The binder covered a helical face of ribosome-recycling factor, the protein that helps take bacterial ribosomes apart after translation. This surface was rich in arginine, with glutamates and a few small or nonpolar side chains in between. All structures and outcomes described here were computed, with each design judged at its modelled interface, and none was measured.

Target sequence: MIDDIKSDSEERMSRAIEALGTHFNKIRTGRAHPSILDGVMVSYYGSATPLSQVANVTVLDARTLSISPWEKNIVPEIEKAIMKSDLGLNPVTTGDLIRVPMPMLTEETRKGYIKRARAEAESARVSIRNVRRDALAEVKALVKDKEISEDDERRAADEIQQITNKYVAEVDKALSAKEKDLMEI

Starting binder sequence: EWERLARRIKSERLRRLYEEAVRLARAAGSERTIELLESIAIDYLEDPRLDEAEFEARFRVLRDLFTQ

A model of the two together, with the target as the first chain:
Amino acid sequence: MIDDIKSDSEERMSRAIEALGTHFNKIRTGRAHPSILDGVMVSYYGSATPLSQVANVTVLDARTLSISPWEKNIVPEIEKAIMKSDLGLNPVTTGDLIRVPMPMLTEETRKGYIKRARAEAESARVSIRNVRRDALAEVKALVKDKEISEDDERRAADEIQQITNKYVAEVDKALSAKEKDLMEI
Amino acid sequence: EWERLARRIKSERLRRLYEEAVRLARAAGSERTIELLESIAIDYLEDPRLDEAEFEARFRVLRDLFTQ
């Protein structure tokens, strides 16, 4: 009962962290990270497939990603998916290897991206706290129905708050890493 | 709605910041940002554990999205 509420809350908060990561990946940095391409979906035999499942993505150098497809015939679909991704990236293919250089950020663009990253982090915090609010309401309903005691409610509320703090800290960690990456030009 | 929440914010400084952020978001047509600001205001009004400086920073983050 309480354990189910806590488990459901953790799953929902984890989804908020995953969504934040997806949004951050759309905010291009000056540094090459394989995670920049995490949200790229490739048409693999007509099915939308994550890039990571059809290719090995590595860092060639500080500003260049290297993509090695598992199958040579998927290269055009990978290039197309990257071009459509709205990341401002222009892949360059030599043989079976796809190189993705990171363009330089202007100071104005960097400031705008930092503001966007901070807003996305705030959106994630709101989502996490909304999950907490729902969980506390469920616990209160159990007390009202006399399924748990008021002492059980206080203990559960503290546990739910601890879970909330954990995931808010994860948001803070992700934002700090993103800000650091955006500042490295 | 944001107007009702604004009247409940006792801190004059925090209330003005919240209202400014909402005004900018409305001018930009960003309903998503208005909803986020309302959620933050609800968190402030319902959770006395969070300090005023934290909420000021959260509102400022969203206001700054629409400023230079």
């Amino acid at each position: 009962m309480i354990d189910d509420i806590k488990s459901d809350s953790e799953e929902r908060m984890s989804r908020a962290i995953e969504a934040l990561g997806t949004h951050f990946n759309k905010i291009r940095t000056g540094r090459a990270h394989p995670s920049i391409l995490d949200g790229v979906m490739v048409s693999y035999y007509g099915s939308a497939t994550p890039l990571s499942q059809v290719a090995n993505v590595t860092v060639l150098d500080a500003r260049t990603l290297s993509i090695s497809p598992w199958e040579k015939n998927i290269v055009p679909e990978i290039e197309k998916a990257i071009m459509k991704s709205d990341l401002g990236l222009n892949p360059v293919t030599t043989g079976d290897l796809i190189r993705v250089p990171m363009p330089m950020l202007t100071e104005e663009t960097r400031k705008g991206y930092i503001k966007r990253a901070r807003a996305e982090a705030e959106s994630a915090r709101v989502s996490i706290r909304n999950v907490r609010r729902d969980a506390l309401a469920e616990v209160k309903a159990l007390v009202k129905d006399k399924e748990i005691s008021e002492d059980d409610e206080r203990r559960a509320a503290d546990e739910i708050q601890q879970i909330t703090n954990k995931y808010v800290a994860e948001v803070d960690k992700a934002l700090s890493a993103k800000e650091k990456d955006l500042m490295e030009i | 709605e944001w107007e009702r929440l604004a009247r409940r914010i006792k801190s004059e400084r925090l209330r003005r910041l919240y209202e400014e952020a909402v005004r900018l978001a409305r001018a930009a047509g960003s309903e998503r940002t208005i909803e986020l600001l309302e959620s933050i205001a609800i968190d402030y009004l319902e959770d006395p554990r969070l300090d005023e400086a934290e909420f000021e920073a959260r509102f400022r983050v969203l206001r700054d999205l629409f400023t230079q």

The binder's third helix lay along target residues E120 to R133, while its fourth helix and tail reached from K115 to R129. Each step mutated the baseline, meaning the best design so far, and was compared with it.

The first step combined L50I and L65F. Binder L50, in a loop, had no steady target contact, while L65 rested on target A119. With both in place, the binder was predicted to bind far worse. No reliable pose emerged. A phenylalanine ring may have been too bulky beside A119, though the loop mutation could also have been responsible.

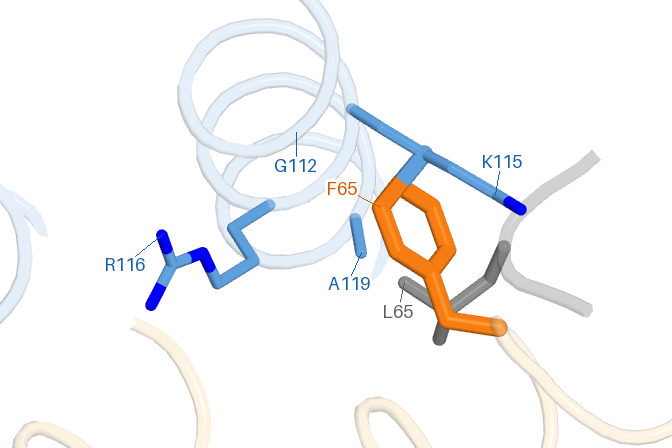
L65F near target K115, R116 and A119, with the old side chain gray, the new one orange and target residues blue. Here and below, any dashes link polar atoms that lie close in one sampled model; the discussion ignores those that don't recur across predictions.

Next came R32L, S39D and E54I. Binder R32 formed a salt bridge with target E120 and a hydrogen bond to S123, S39 lay against V126, and E54 paired with R129. The computed verdict was greatly reduced binding, with no dependable placement. Leucine and isoleucine cannot form salt bridges, and aspartate is a poor partner for valine, so any of these could have contributed.

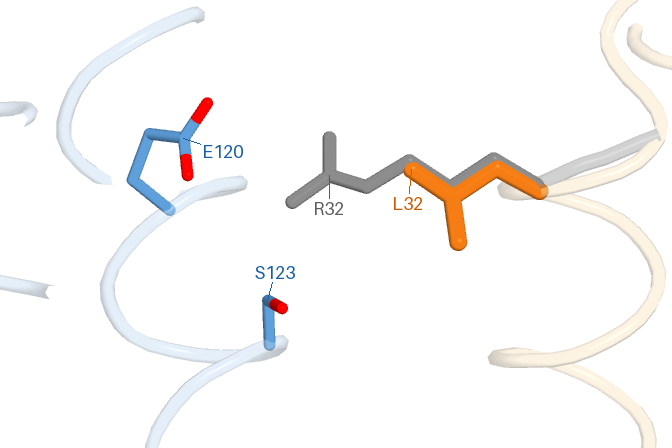
R32L beside target E120 and S123, with the variant laid onto the earlier design's pose.

L36V, I42T and T67V followed. Binder L36 sat against target S123 and V126, I42 grazed R133, and T67 made a backbone hydrogen bond to K115. Relative to the baseline, predicted binding deteriorated sharply, and the pose became uncertain. Valine and threonine branch close to the backbone and may have weakened the third helix.

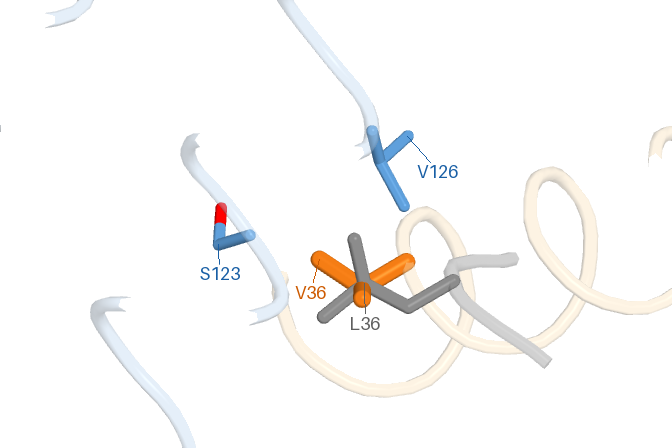
L36V beside target S123 and V126.

L50D and L65E put acids at the binder's free loop position and at its contact with target A119. So altered, the binder was expected to bind worse, and it could not be placed with confidence. Despite the basic residues nearby, glutamate may have been a poor cover for alanine's methyl group, although its effect was not isolated.

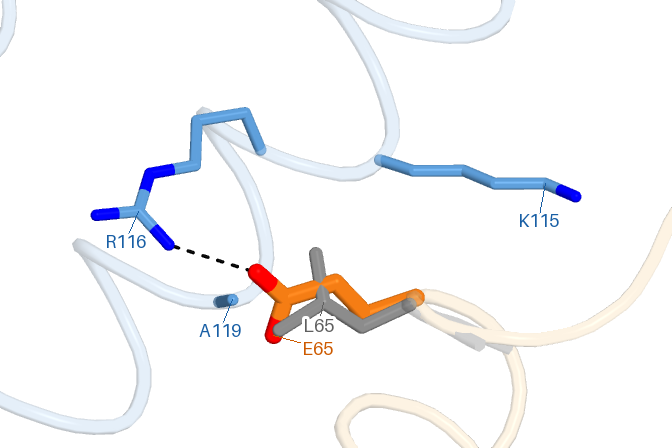
L65E near target K115, R116 and A119.

The next step joined E46K, R58P and L65R. Binder E46 paired with target R133, R58 leaned on and paired with E122 while lying close to R129, and L65 covered A119. The verdict was much weaker predicted binding, without a trustworthy pose. Added positive charges facing a basic surface and a proline within a helix were both plausible causes.

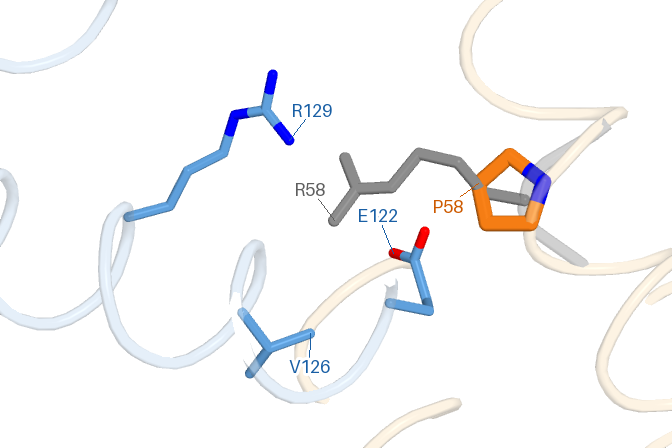
R58P near target E122, V126 and R129, with the variant laid onto the earlier design's pose.

R32E was then paired with L36V, changing the binder's links to target E120 and S123 and its packing on S123 and V126. Against the baseline, modelled binding declined. V36 kept the leucine's partners, but E32 found no steady contact, and binder E54 lost its salt bridge to R129. Repulsion between E32 and target E120 was a likely contributor.

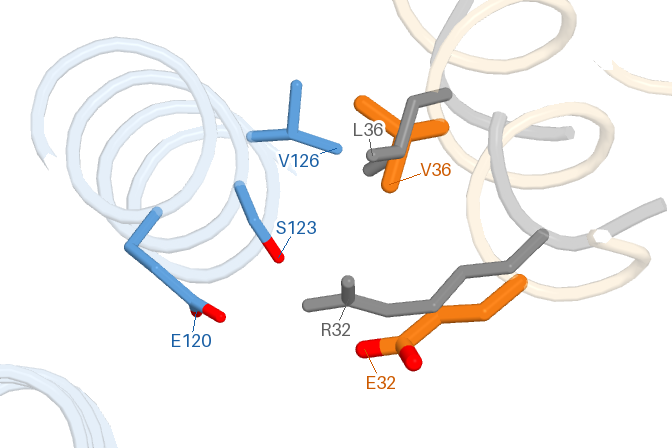
L36V and R32E near target E120, S123 and V126.

L62M and D64E altered the fourth helix, where L62 nestled against target A119 and E122 and D64 made a backbone hydrogen bond to K115. With these mutations, the binder was predicted to bind far worse and had no well-defined pose. Both were conservative, and the contacts did not explain so large a loss.

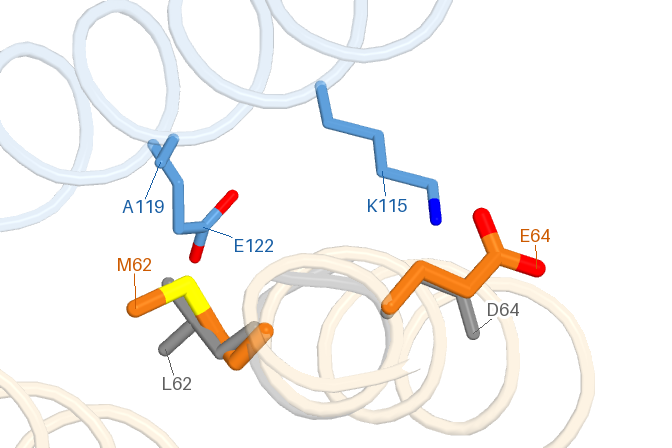
L62M and D64E near target K115, A119 and E122.

L50M was tried alone, at the loop position that had no steady hold on the target. The computed verdict was greatly reduced binding, with no reliable pose. No lost contact of the leucine accounted for this.

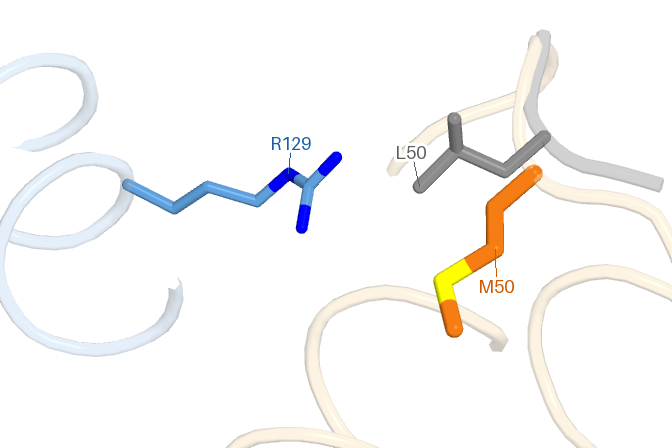
L50M near target R129, with the variant laid onto the earlier design's pose.

R32T, also alone, replaced the binder arginine that engaged target E120 and S123. Compared with the baseline, predicted binding deteriorated, and the placement was uncertain. Threonine is short and uncharged, which suggested that this position needed arginine's reach, its charge or both.

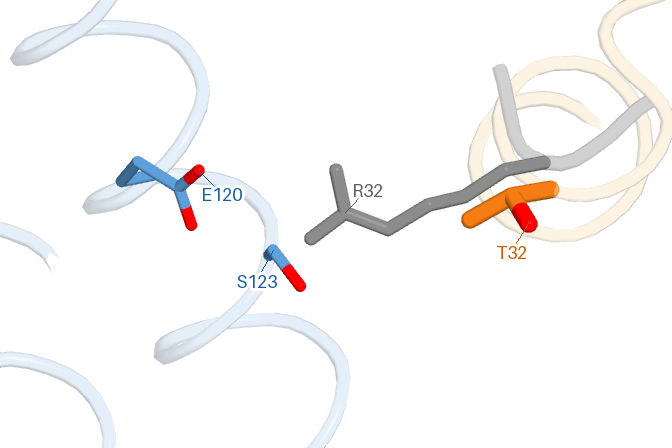
R32T beside target E120 and S123.

R58E reversed the charge of a binder residue that formed a salt bridge with target E122 but also lay near the like-charged R129. With glutamate there, the binder was predicted to bind better, and this design became the baseline. E58 paired with R129 and still rested on E122, now a like-charged neighbor. Binder D43 gained a salt bridge to R129 as E54 lost its own. V61 came against E122 as I40 and L62 left it, and L65 reached K115. On so basic a surface, attracting R129 probably mattered more than pairing with E122.

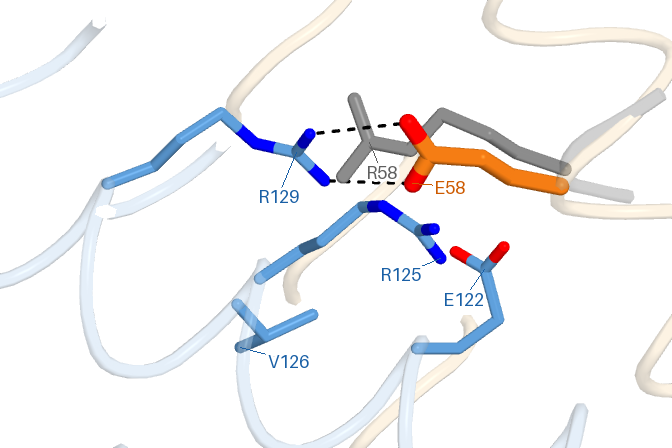
R58E among target E122, R125, V126 and R129.

D64P changed the binder residue whose backbone bonded to target K115. The verdict was far weaker modelled binding, and no convincing pose was found. Proline lacks the amide hydrogen that a helix relies on, so it may have distorted the end of the fourth helix.

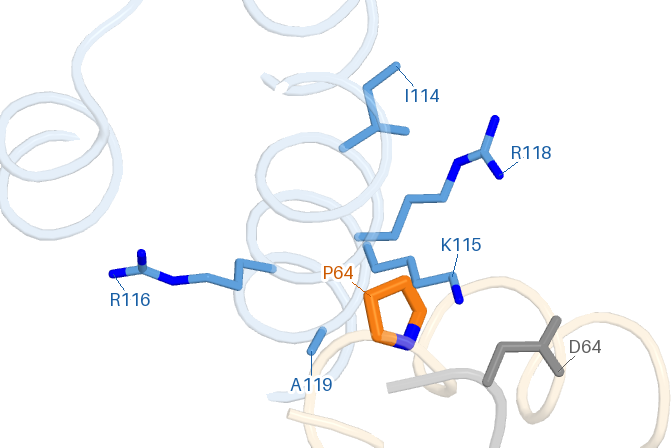
D64P near target K115, R116, R118 and A119, with the variant laid onto the earlier design's pose.

S30D and L36N came together. Binder S30 sat in a loop without a steady target contact, and L36 lay on S123 and V126. Relative to the baseline, predicted binding improved, and both mutations were carried forward. D30 stayed clear of the target, while N36 rested on S123 and formed a hydrogen bond with it. Binder I40 and L62 returned to E122, but S39 left V126, V61 left E122, and D64 lost its bond to K115. An amide plausibly suited the serine hydroxyl better than leucine had, though D30 may have shared the credit.

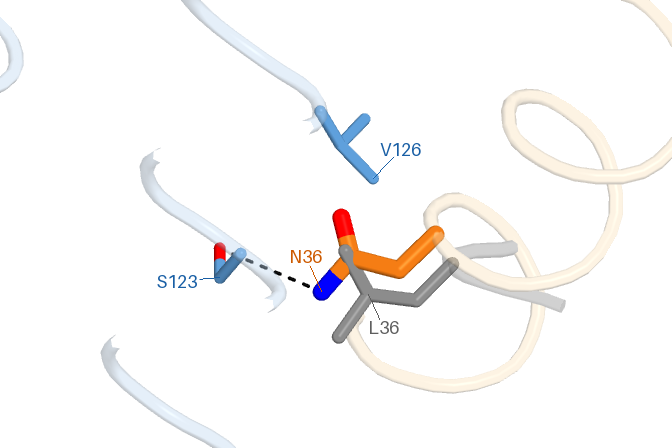
L36N beside target S123 and V126.

The following step made D43E, L50F and L62I. Binder D43 lay against target R129 and paired with both R129 and R133, L50 brushed R129, and L62 covered A119 and E122. Thus changed, the binder was expected to bind far worse, with no secure pose. The longer acid may have fitted the arginines poorly, or isoleucine may have packed differently from leucine, but the causes could not be separated.

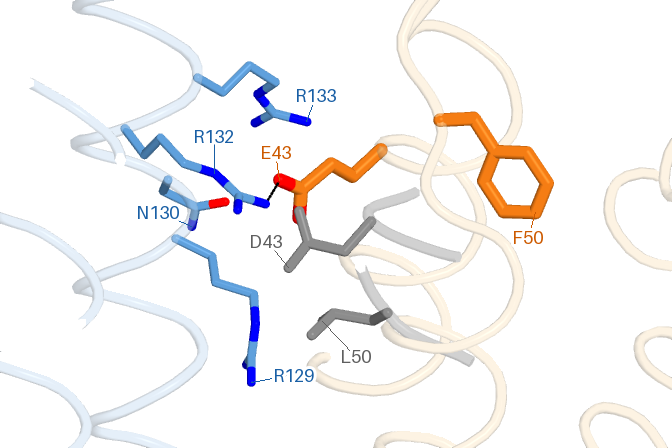
D43E and L50F near target R129, N130, R132 and R133.

E46Y and D64W introduced aromatic rings where the binder's acids only skimmed target R133 and K115, respectively. The predicted verdict was greatly reduced binding, and the pose was unresolved. Even without close contact, those negative charges may have helped attract the basic surface, and the rings may also have been hard to accommodate.

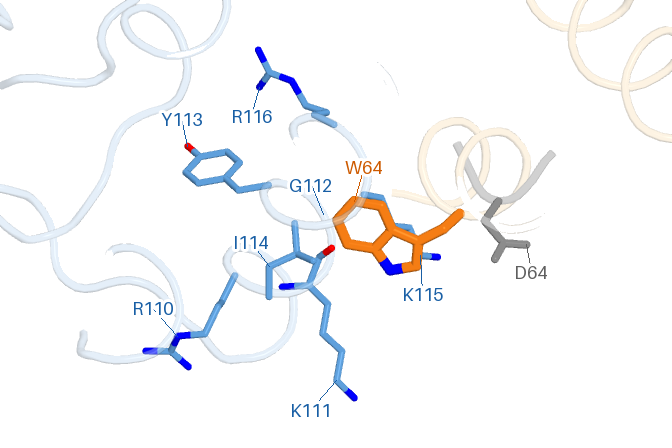
D64W beside target residues R110 to R116, with the variant laid onto the earlier design's pose.

L50M was then tried with F59V and V61I. Binder L50 brushed target R129, F59 had no steady contact, and V61 leaned on R118. Measured against the baseline in the model, predicted binding improved, and all three were kept. Each new residue behaved much like its predecessor, while binder N36 gained contact with V126. The larger I61 may have fitted better along the arginine's carbon chain, but the contacts offered little explanation. Because L50M alone had fared far worse in an earlier baseline, its effect seemed to depend on context.

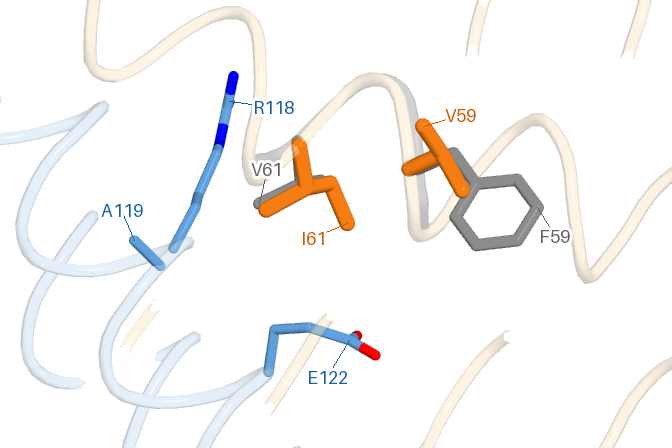
V61I and F59V near target R118, A119 and E122.

R32Q, I40A and D43M changed the binder's links to target E120 and S123, its packing on E122 and V126, and its salt bridges to R129 and R133. With these in place, the binder was predicted to bind far worse and could not be placed reliably. Removing charges and nonpolar bulk together probably stripped the third helix of its main supports.

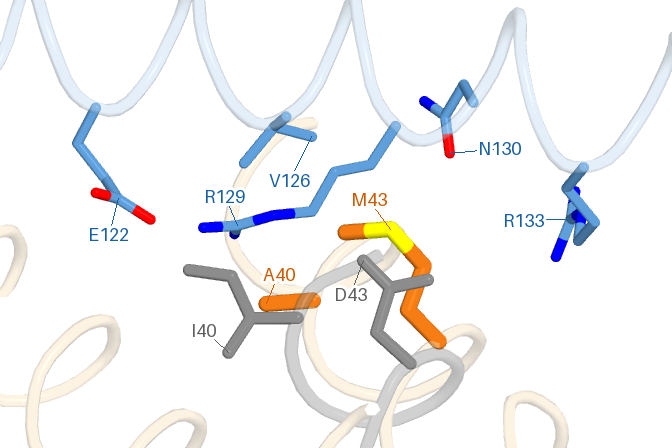
D43M and I40A near target E122, V126, R129, N130 and R133.

The best design overall carried S30D, L36N, L50M, R58E, F59V and V61I. It had a confidently modelled interface and was predicted to bind far better than the starting binder.

Final binder sequence: EWERLARRIKSERLRRLYEEAVRLARAAGDERTIENLESIAIDYLEDPRMDEAEFEAEVRILRDLFTQ

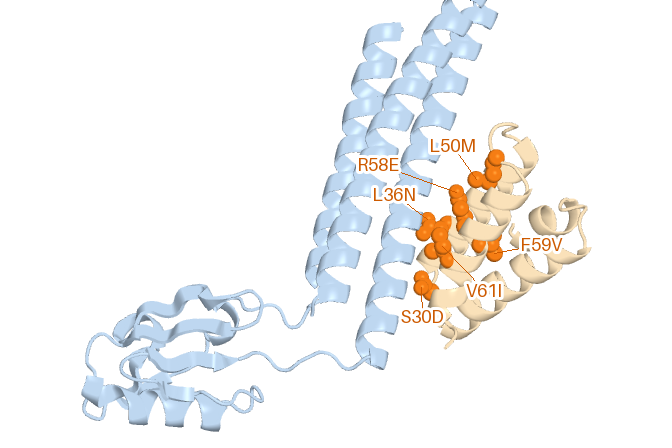
The final complex, with the target pale blue, the binder pale orange and the side chains that differ from the start as orange spheres.

The predictions favored a binder that answered the target's arginines with acids: E58 and D43 at R129, D43 also at R133, and D47 at R132. Of these, only position 58 was tested alone. Target E120 called for the opposite charge, supplied by binder R32, and every design that replaced this arginine fared worse. Beside it, a small amide at position 36 suited target S123. Medium-sized aliphatic side chains supplied most of the packing, with binder I40 on target E122 and V126, I42 on R133, I61 on R118, L62 on A119 and E122, and L65 on R116 and A119. At the edges, binder R49 formed a hydrogen bond to target Q161, and T67 made a backbone bond to K115.

The predictions argued against positive charge facing R129 and against proline in the fourth helix. More tentatively, since these mutations came in groups, they disfavored aromatic or charged replacements for L65, rings at positions 46 and 64, and even conservative substitutions at D43 and L62.